# Side chains at the interface of a minibinder and an HPt domain

The target is an HPt domain-containing protein from Hyphomonadaceae.

Target sequence: MTETFALLDREHLKAMTGGDNDLAVEVIEIFRHQAEIWSRMLDPHAEASQWADAAHTLKGASLGIGAILLASKCEKAEKAGRSETPPSVTAAAVMISDIKDALGETLEEVAQVLYEFTSSPPRRAS

Starting minibinder: SSALEEDEERERELKRELRAAIRRNIFLIGMLELMLKGPEEIDEEALRRIIREIGDATEEIIELIIELVEVRRRIARMRAA

The predicted pose of the binder on its target:
């Protein structure tokens, strides 16, 4: 309800798919697979460089599908982890929890959008 | 128009490049998964390298997607005009 960023840029997804549902499925599946892996690598007890690298990569994957909110959470964590004074484990845990919460919401929204793409005829692109 | 034809050609090219980049990303992720299945002998240096390689490959995918979206939006505007 009180979101600073939209969860998902649906116009970006629409433009990316452009009536090419196979490509959309491929891109969404790589995002989902990466998200599962990077969730495991987002460990606040690991070296800050490791979870910052994971956040950076998840940010990229998020931007690819238009997951703007998740990308913003990833960017915040990445910047913090790469700073001269990396955050405490507790502060890192909070930022990583924010990423994982946004990820869960994003995955639900992406699944709904994919269902809509594959269940409805594409709109005419005129 | 020749601008529309150029963008339509670029769109096809970008789709080919994007699919190739996705295949490379899938391969790298598969390598990481194999490494994680046997954590006892994971070389930390190798792990950092593969994570970096996946990050670089993901950036390539992002750049291609952004350009593809931009090209498709241009095509849509030209067709609506």
């Amino acid at each position: 309800m009180t979101e600073t960023f939209a969860l998902l840029d649906r116009e970006h997804l629409k433009a990316m798919t452009g009536g090419d549902n196979d490509l959309a499925v491929e891109v969404i599946e790589i995002f989902r697979h990466q998200a599962e892996i990077w969730s495991r690598m987002l460990d606040p007890h690991a070296e800050a460089s490791q979870w910052a690298d994971a956040a950076h990569t998840l940010k990229g994957a998020s931007l690819g599908i238009g997951a703007i909110l998740l990308a913003s959470k990833c960017e915040k964590a990445e910047k913090a982890g790469r700073s001269e004074t990396p955050p405490s484990v507790t502060a890192a845990a909070v930022m990583i929890s924010d990423i994982k919460d946004a990820l869960g919401e994003t995955l639900e929204e992406v699944a709904q959008v994919l269902y809509e793409f594959t269940s409805s005829p594409p709109r005419r692109a005129s | 128009s020749s601008a529309l034809e150029e963008d339509e050609e670029r769109e096809r090219e970008l789709k080919r490049e994007l699919r190739a980049a996705i295949r490379r990303n899938i391969f790298l992720i598969g390598m990481l998964e194999l490494m994680l299945k046997g954590p006892e002998e994971i070389d930390e240096e190798a792990l950092r390298r593969i994570i970096r390689e996946i990050g670089d490959a993901t950036e390539e995918i992002i750049e291609l997607i952004i350009e593809l979206v931009e090209v498709r939006r241009r095509i849509a505007r030209m067709r609506a005009a």

All structures and binding effects here are computed rather than measured, and they could be mistaken.

## Helix 2 near target A15 and M16

The first design makes the swap V69→K in the binder, and its predicted binding trails that of the starting design. V69, on helix 2, rests against target A15 and M16. With lysine, the model finds no reliable way to seat the binder. A long, charged side chain may suit this nonpolar spot poorly. The start remains the working design.

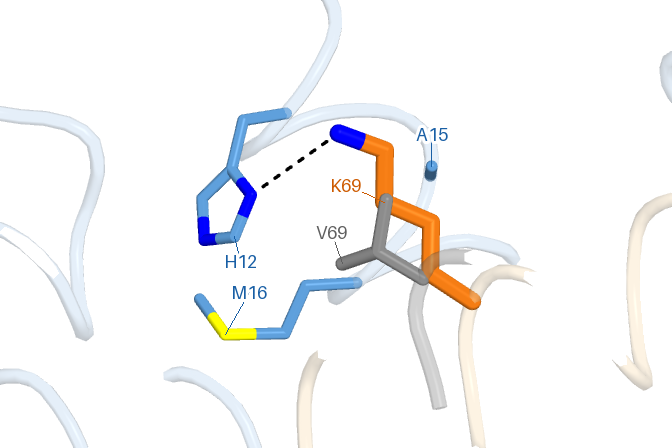
V69→K beside target H12, A15 and M16, with the old side chain gray, the new one orange and target residues blue. Only one of the repeated predictions is pictured each time, with dashes for its possible hydrogen bonds; the description keeps to bonds found in a majority of the models.

The next design is E59→L + V69→K, and the computed verdict is detrimental. Binder E59, also on helix 2, hydrogen-bonds to target H56, which a leucine side chain cannot do. Again no dependable complex emerges. Since V69→K does that alone, the effect of L59 is unknown. Neither swap is kept.

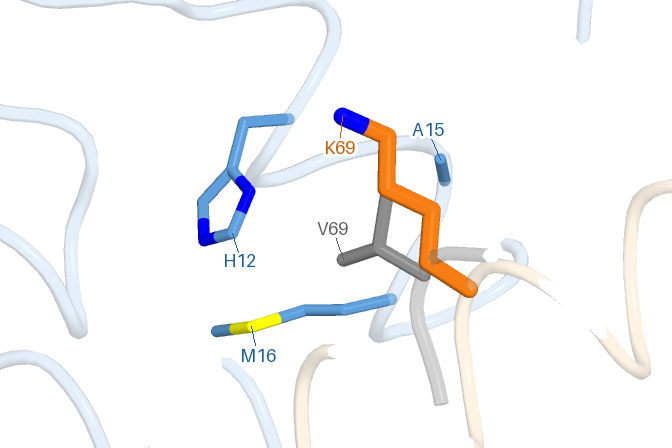
The V69→K swap with target H12, A15 and M16.

When it comes to R72→Y, predicted binding gets better. On binder helix 2, R72 hydrogen-bonds to the backbone of target A15, M16 and T17 and lies against T17 and G18. Tyrosine gives up those bonds and settles against target M16 and G19, while binder I65 shifts from target M16 to V27. Glycine leaves the backbone exposed, so a flat ring may fit here better than a flexible, charged chain. Y72 enters the working design.

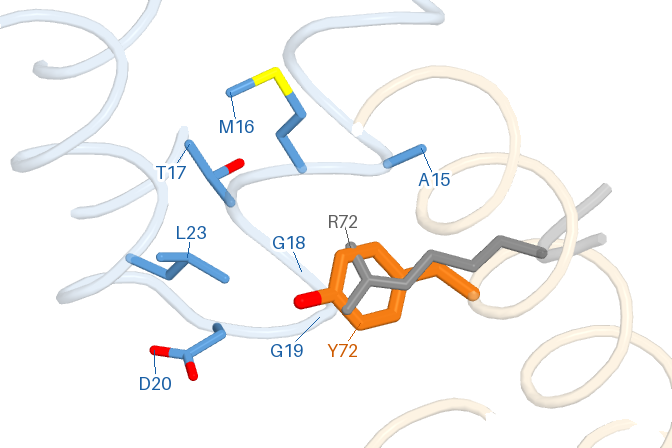
R72→Y among target A15, M16, T17, G18, G19, D20 and L23.

Should V69→K be made on this new background, recognition of the target is expected to deteriorate sharply. Binder V69 now only grazes target H12, A15 and M16, whereas lysine hydrogen-bonds to H12 and presses on the other two. Other contacts come and go, with binder Y72 leaving target G19 and binder I65 leaving target V27. The new bond may not repay this rearrangement or the cost of partly burying a charge. V69 stays.

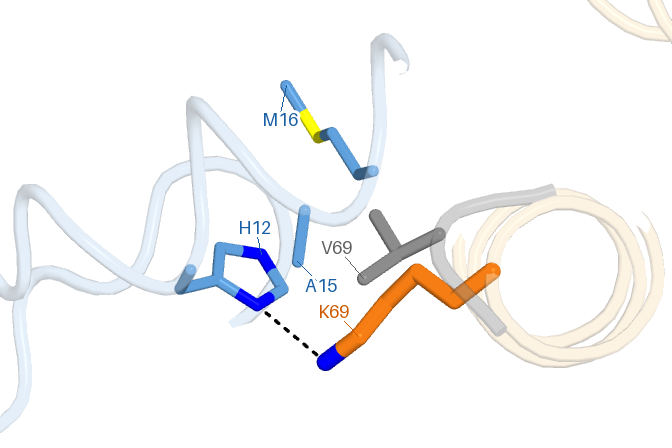
V69→K shown against target H12, A15 and M16.

## The center, around target Q34

If I29→L + T58→N goes ahead, the working design is predicted to be outperformed. On binder helix 1, L29 keeps isoleucine's contacts with target H33, Q34 and I37 and adds I30. On helix 2, N58 keeps threonine's hydrogen bond to target Q34 and its packing against G60 and A61, and also bonds to the backbone of target T57. Leucine's different branching or the amide's longer reach could be responsible, and the pair does not tell us which. Both are carried forward.

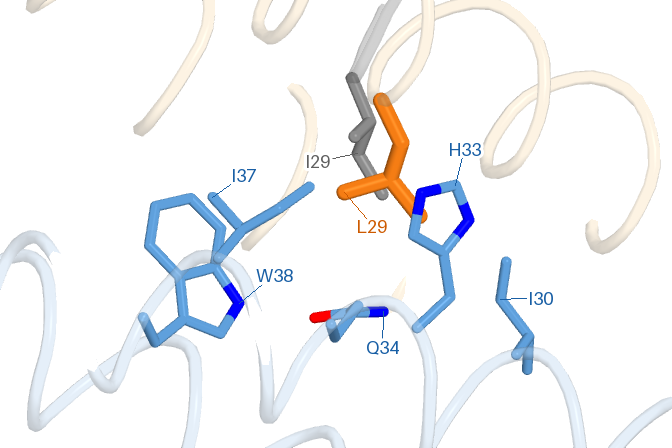
I29→L with target I30, H33, Q34, I37 and W38.

## The flanks at target L23 and E11

The L18→E swap badly hurts modelled binding. L18, on binder helix 1, meets target L23 in a leucine-to-leucine contact, and with glutamate the binder has no trustworthy placement. A likely reason is that a carboxylate must shed water to sit there and gets no polar partner from L23 in return. L18 is retained.

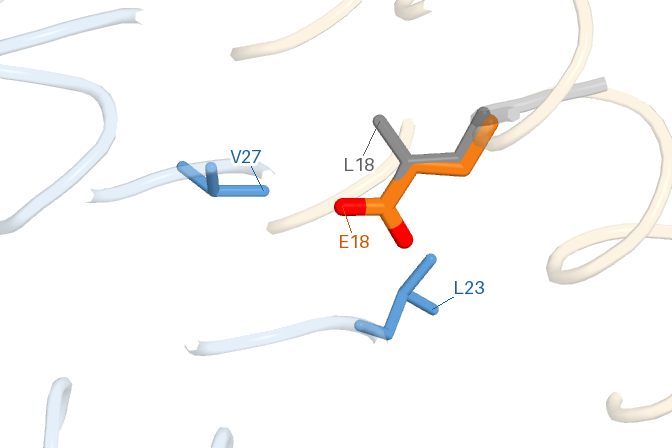
L18→E next to target L23 and V27.

Predicted binding by the R73→K design resembles that of the working design. R73, on binder helix 2, only brushes target E11, and lysine makes no lasting contact. The swap preserves the positive charge and appears to give up little. The working design is unchanged.

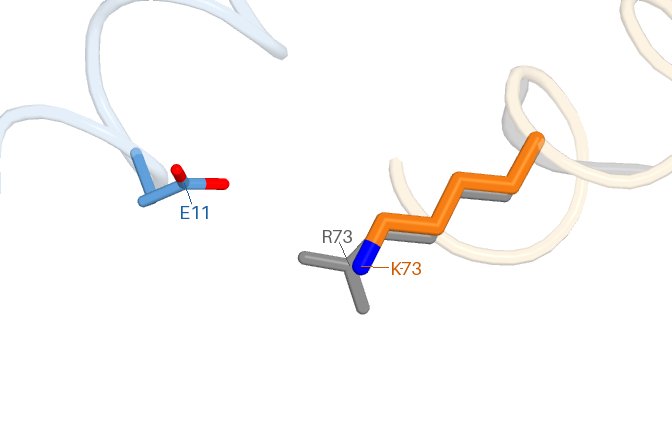
R73→K near target E11.

## Helix 1 along target E26, V27 and I30

For R19→A + I22→L + I51→V + N58→Q, the computed verdict is strongly detrimental. On binder helix 1, A19 loses arginine's salt bridges to target D20 and E26 and its contact with L23, while L22 extends from target E26 to V27 and I30. On helix 2, the shorter V51 no longer reaches target M41, and Q58 gains a bond to the backbone of target A61 but leaves G60.

Binder N25 also loses its bond to target Q34, although binder R52 gains a salt bridge to target D53. Losing R19 is a plausible cause, but the four swaps cannot be separated here. The set is dropped.

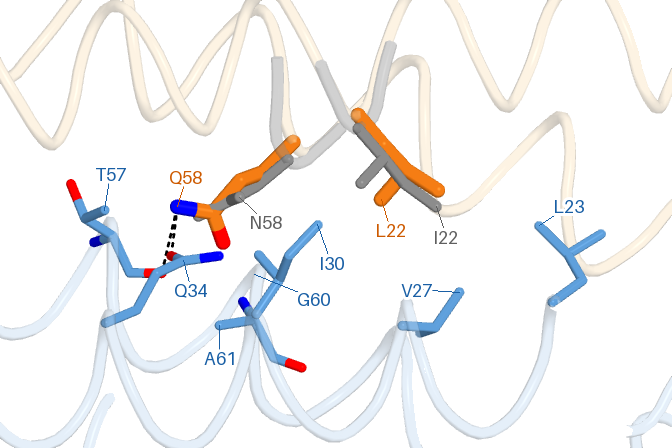
N58→Q and I22→L with target L23, V27, I30, Q34, T57, G60 and A61.

When it comes to I22→L alone, modelled binding gets better. Binder I22 leans on the charged target E26, whereas leucine reaches V27 and I30. These nonpolar partners probably suit it better, even though binder N25 and L29 lose touch with target I30. L22 joins the working design, showing that a useful swap can hide inside an unfavorable group.

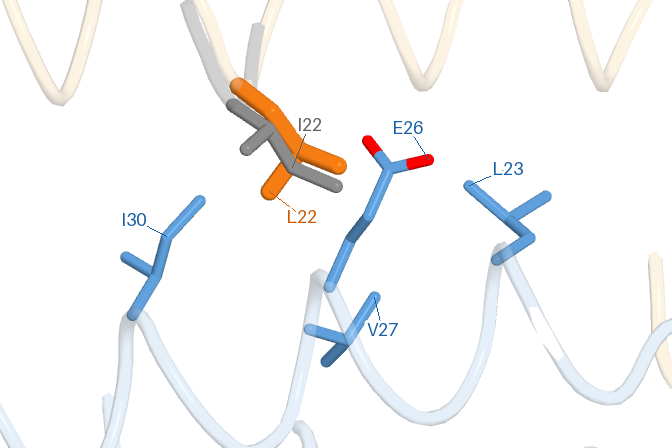
I22→L beside target L23, E26, V27 and I30.

## The rim from target E11 to G19

Should R73→H be made, recognition of the target is predicted to deteriorate. Binder R73 now skims target E11, H12 and A15, and histidine skims only A15. Such faint contacts explain little. Since lysine is tolerated, length or positive charge near target E11 may matter, and the shorter, mostly neutral histidine offers less of both. R73 stays.

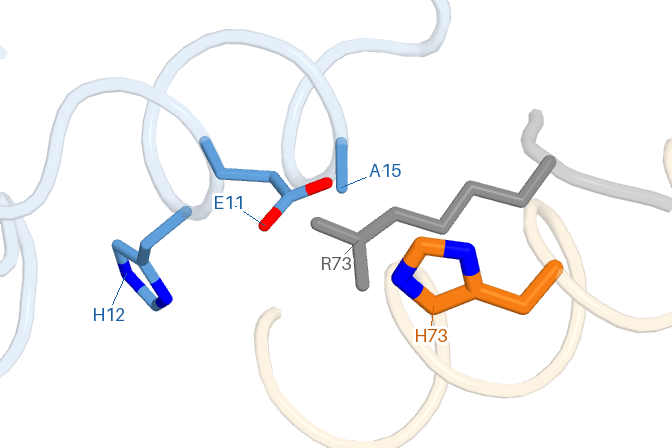
R73→H with target E11, H12 and A15.

If L68→I goes ahead, the working design is expected to remain much the better binder. On binder helix 2, L68 lightly touches target L23, while isoleucine sits loosely by target A15 through G18. Binder Y72 gains contacts with target A15 and G18, but binder K15 loses its salt bridge to target D20 and binder I65 leaves target V27. Branching closer to the backbone may disturb how both helices sit. The swap is set aside.

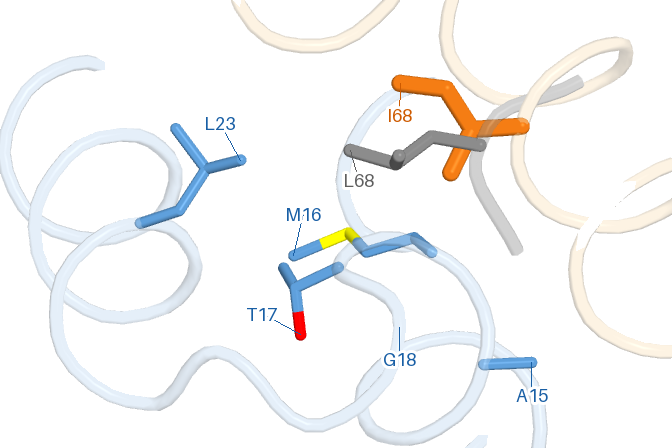
L68→I near target A15, M16, T17, G18 and L23.

The I51→V + Y72→R change greatly hurts predicted binding. Binder V51 holds on to target W38 and D53 but loses M41. At binder position 72, tyrosine's packing against target M16 and G19 gives way to glancing contacts with A15 and G18. This agrees with the earlier preference for tyrosine, though valine may share the blame. Neither is kept.

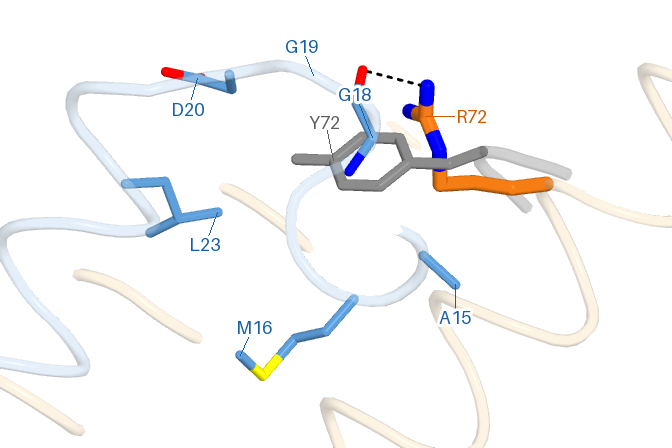
Y72→R among target A15, M16, G18, G19, D20 and L23.

## The target helix from D53 to G64

Computed binding by the R19→V + L22→V + I51→L + N58→H design falls far behind that of the working design. The swaps replace the binder's salt-bridge partner for target D20 and E26, its packing against target V27, I30, W38 and M41, and the amide that bonds to target Q34 and T57. No credible bound arrangement results, so the new contacts are unknown and no single swap can be blamed. All four are discarded.

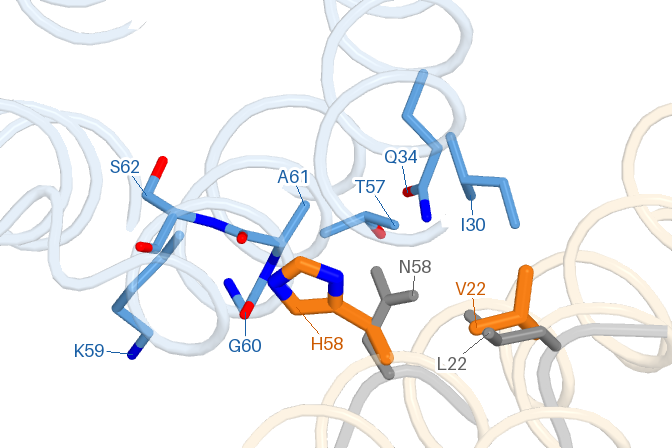
N58→H and L22→V, laid onto the earlier design's pose, with target I30, Q34, T57, K59, G60, A61 and S62.

For E40→A + E45→A + G55→A + I62→V, the predicted verdict is beneficial. Binder positions 40, in a loop, and 45, on helix 2, make no persistent target contact before or after. Farther along helix 2, A55 sets a methyl group against target T57, which glycine hardly reaches. V62 keeps target L63 but gives up G60, and binder L22 adds a contact with target E26.

Alanine may fill a small gap and steady the helix, and removing two glutamates may ease repulsion from an acidic target. Neither idea is tested alone. All four swaps pass into the working design.

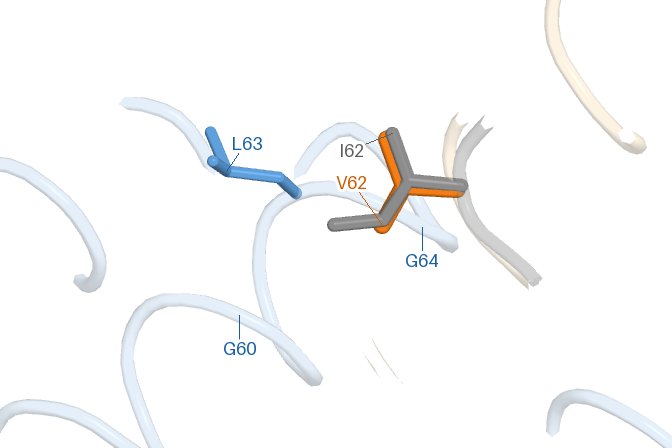
I62→V with target G60, L63 and G64.

## The acidic edges at target D53 and D20

When it comes to R48→K, predicted binding stays about where it was. R48, on binder helix 2, is only just in reach of target D53. Lysine forms a salt bridge with it and a hydrogen bond to target S49. Water competes for polar groups at an interface's edge, which may be why these bonds bring no clear gain. R48 remains.

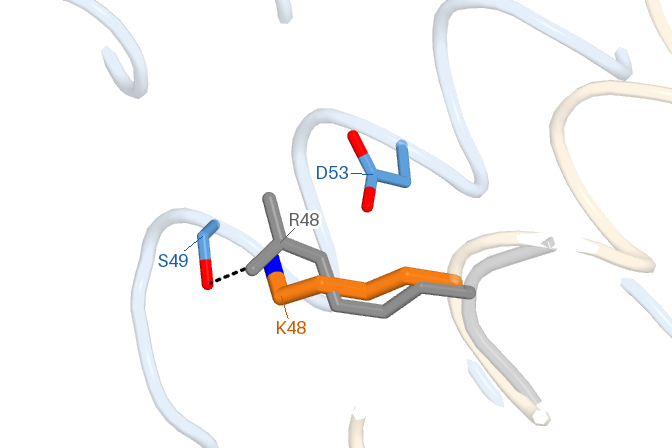
R48→K beside target S49 and D53.

Should K15→Q be made, recognition of the target is expected to continue essentially unaltered. K15, on binder helix 1, forms a salt bridge with target D20 and lies along L23. Glutamine hydrogen-bonds to D20 and keeps the L23 contact, apparently an adequate substitute. The working design keeps K15.

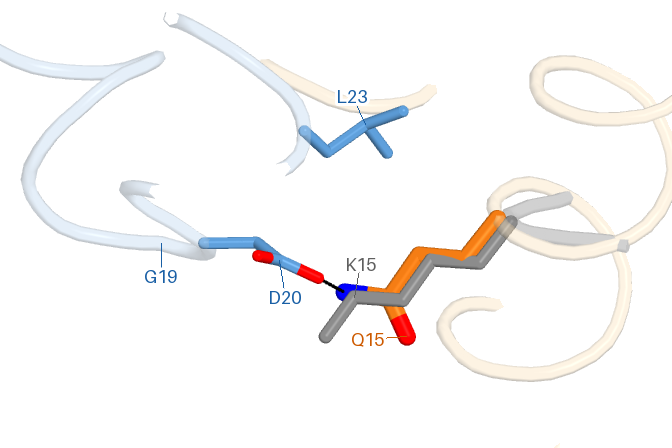
K15→Q with target G19, D20 and L23.

## Nonpolar contacts at target I30 and L63

If I26→L goes ahead, the working design is predicted to be matched as a binder. Either side chain at this helix 1 position rests on target I30, although with leucine, binder L22 slips off target E26. The site seems to accept both nonpolar shapes. I26 stays.

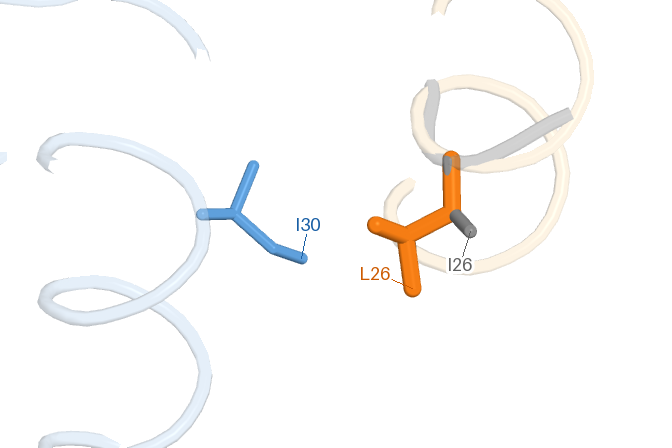
I26→L against target I30.

The V62→W swap is roughly neutral for modelled binding. Binder V62 touches target L63, and tryptophan covers both L63 and G64, while binder L22 again leaves target E26. There appears to be room for a large ring but little reward for it. V62 is retained.

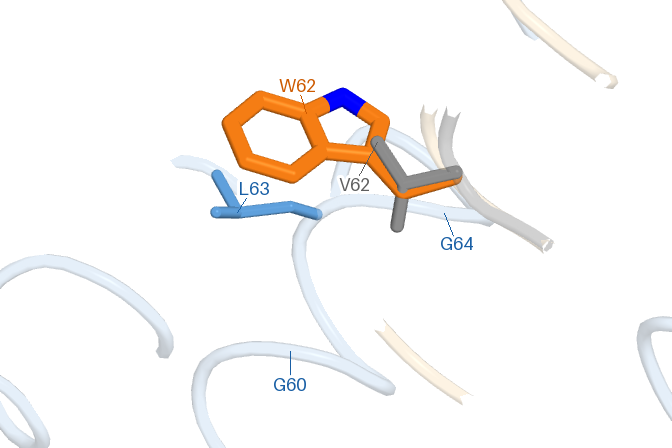
V62→W beside target G60, L63 and G64.

## The whole interface

The best design overall carries I22→L + I29→L + E40→A + E45→A + G55→A + T58→N + I62→V + R72→Y. It is predicted to bind far better than the start, and the model places its interface with confidence.

Final sequence: SSALEEDEERERELKRELRAALRRNIFLLGMLELMLKGPAEIDEAALRRIIREIADANEEIVELIIELVEVYRRIARMRAA

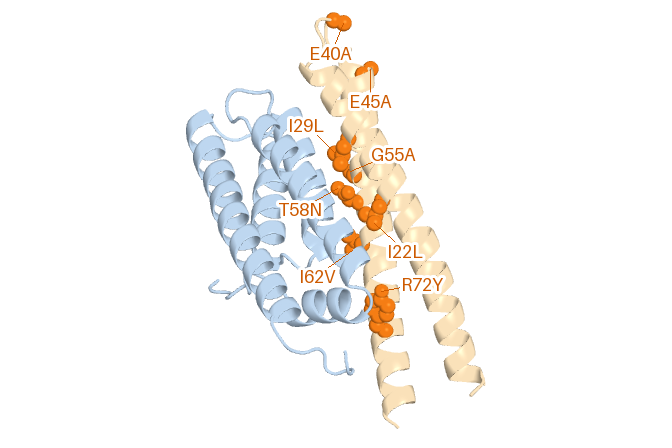
The whole final complex, with the target pale blue, the binder pale orange and side chains that differ from the start as orange spheres.

The predictions favor a nonpolar face spread over two binder helices. On helix 1, L18 meets target L23, L22 and I26 cover the patch around target V27 and I30, and L29 lies against target H33, Q34 and I37. Binder L32, I51 and I54 surround target W38. On helix 2, V62 meets target L63, and I65 and V69 reach target M16 and A15, respectively. The gains traced to single swaps are leucine at binder position 22 and tyrosine at 72, next to target G19. Binder L29, N58 and A55 are supported only as members of groups.

Polar contacts complete the modelled interface. Binder K15 and R19 pair with target D20, binder N25 and N58 bond to target Q34, and binder E33 bonds to target H33. A long, positive side chain is favored at binder position 73, near target E11. The binder also tolerates glutamine at 15, leucine at 26, lysine at 48 and tryptophan at 62.

The predictions argue against putting glutamate at 18 or lysine at 69, where the binder meets nonpolar partners, and against isoleucine at 68 or histidine at 73. Every design that replaces binder R19 or I51 also fares far worse, though always with other swaps present. Overall, they favor a close nonpolar fit with the bonds to target D20 and Q34 preserved, and an extra hydrogen bond or salt bridge does not by itself promise better predicted binding.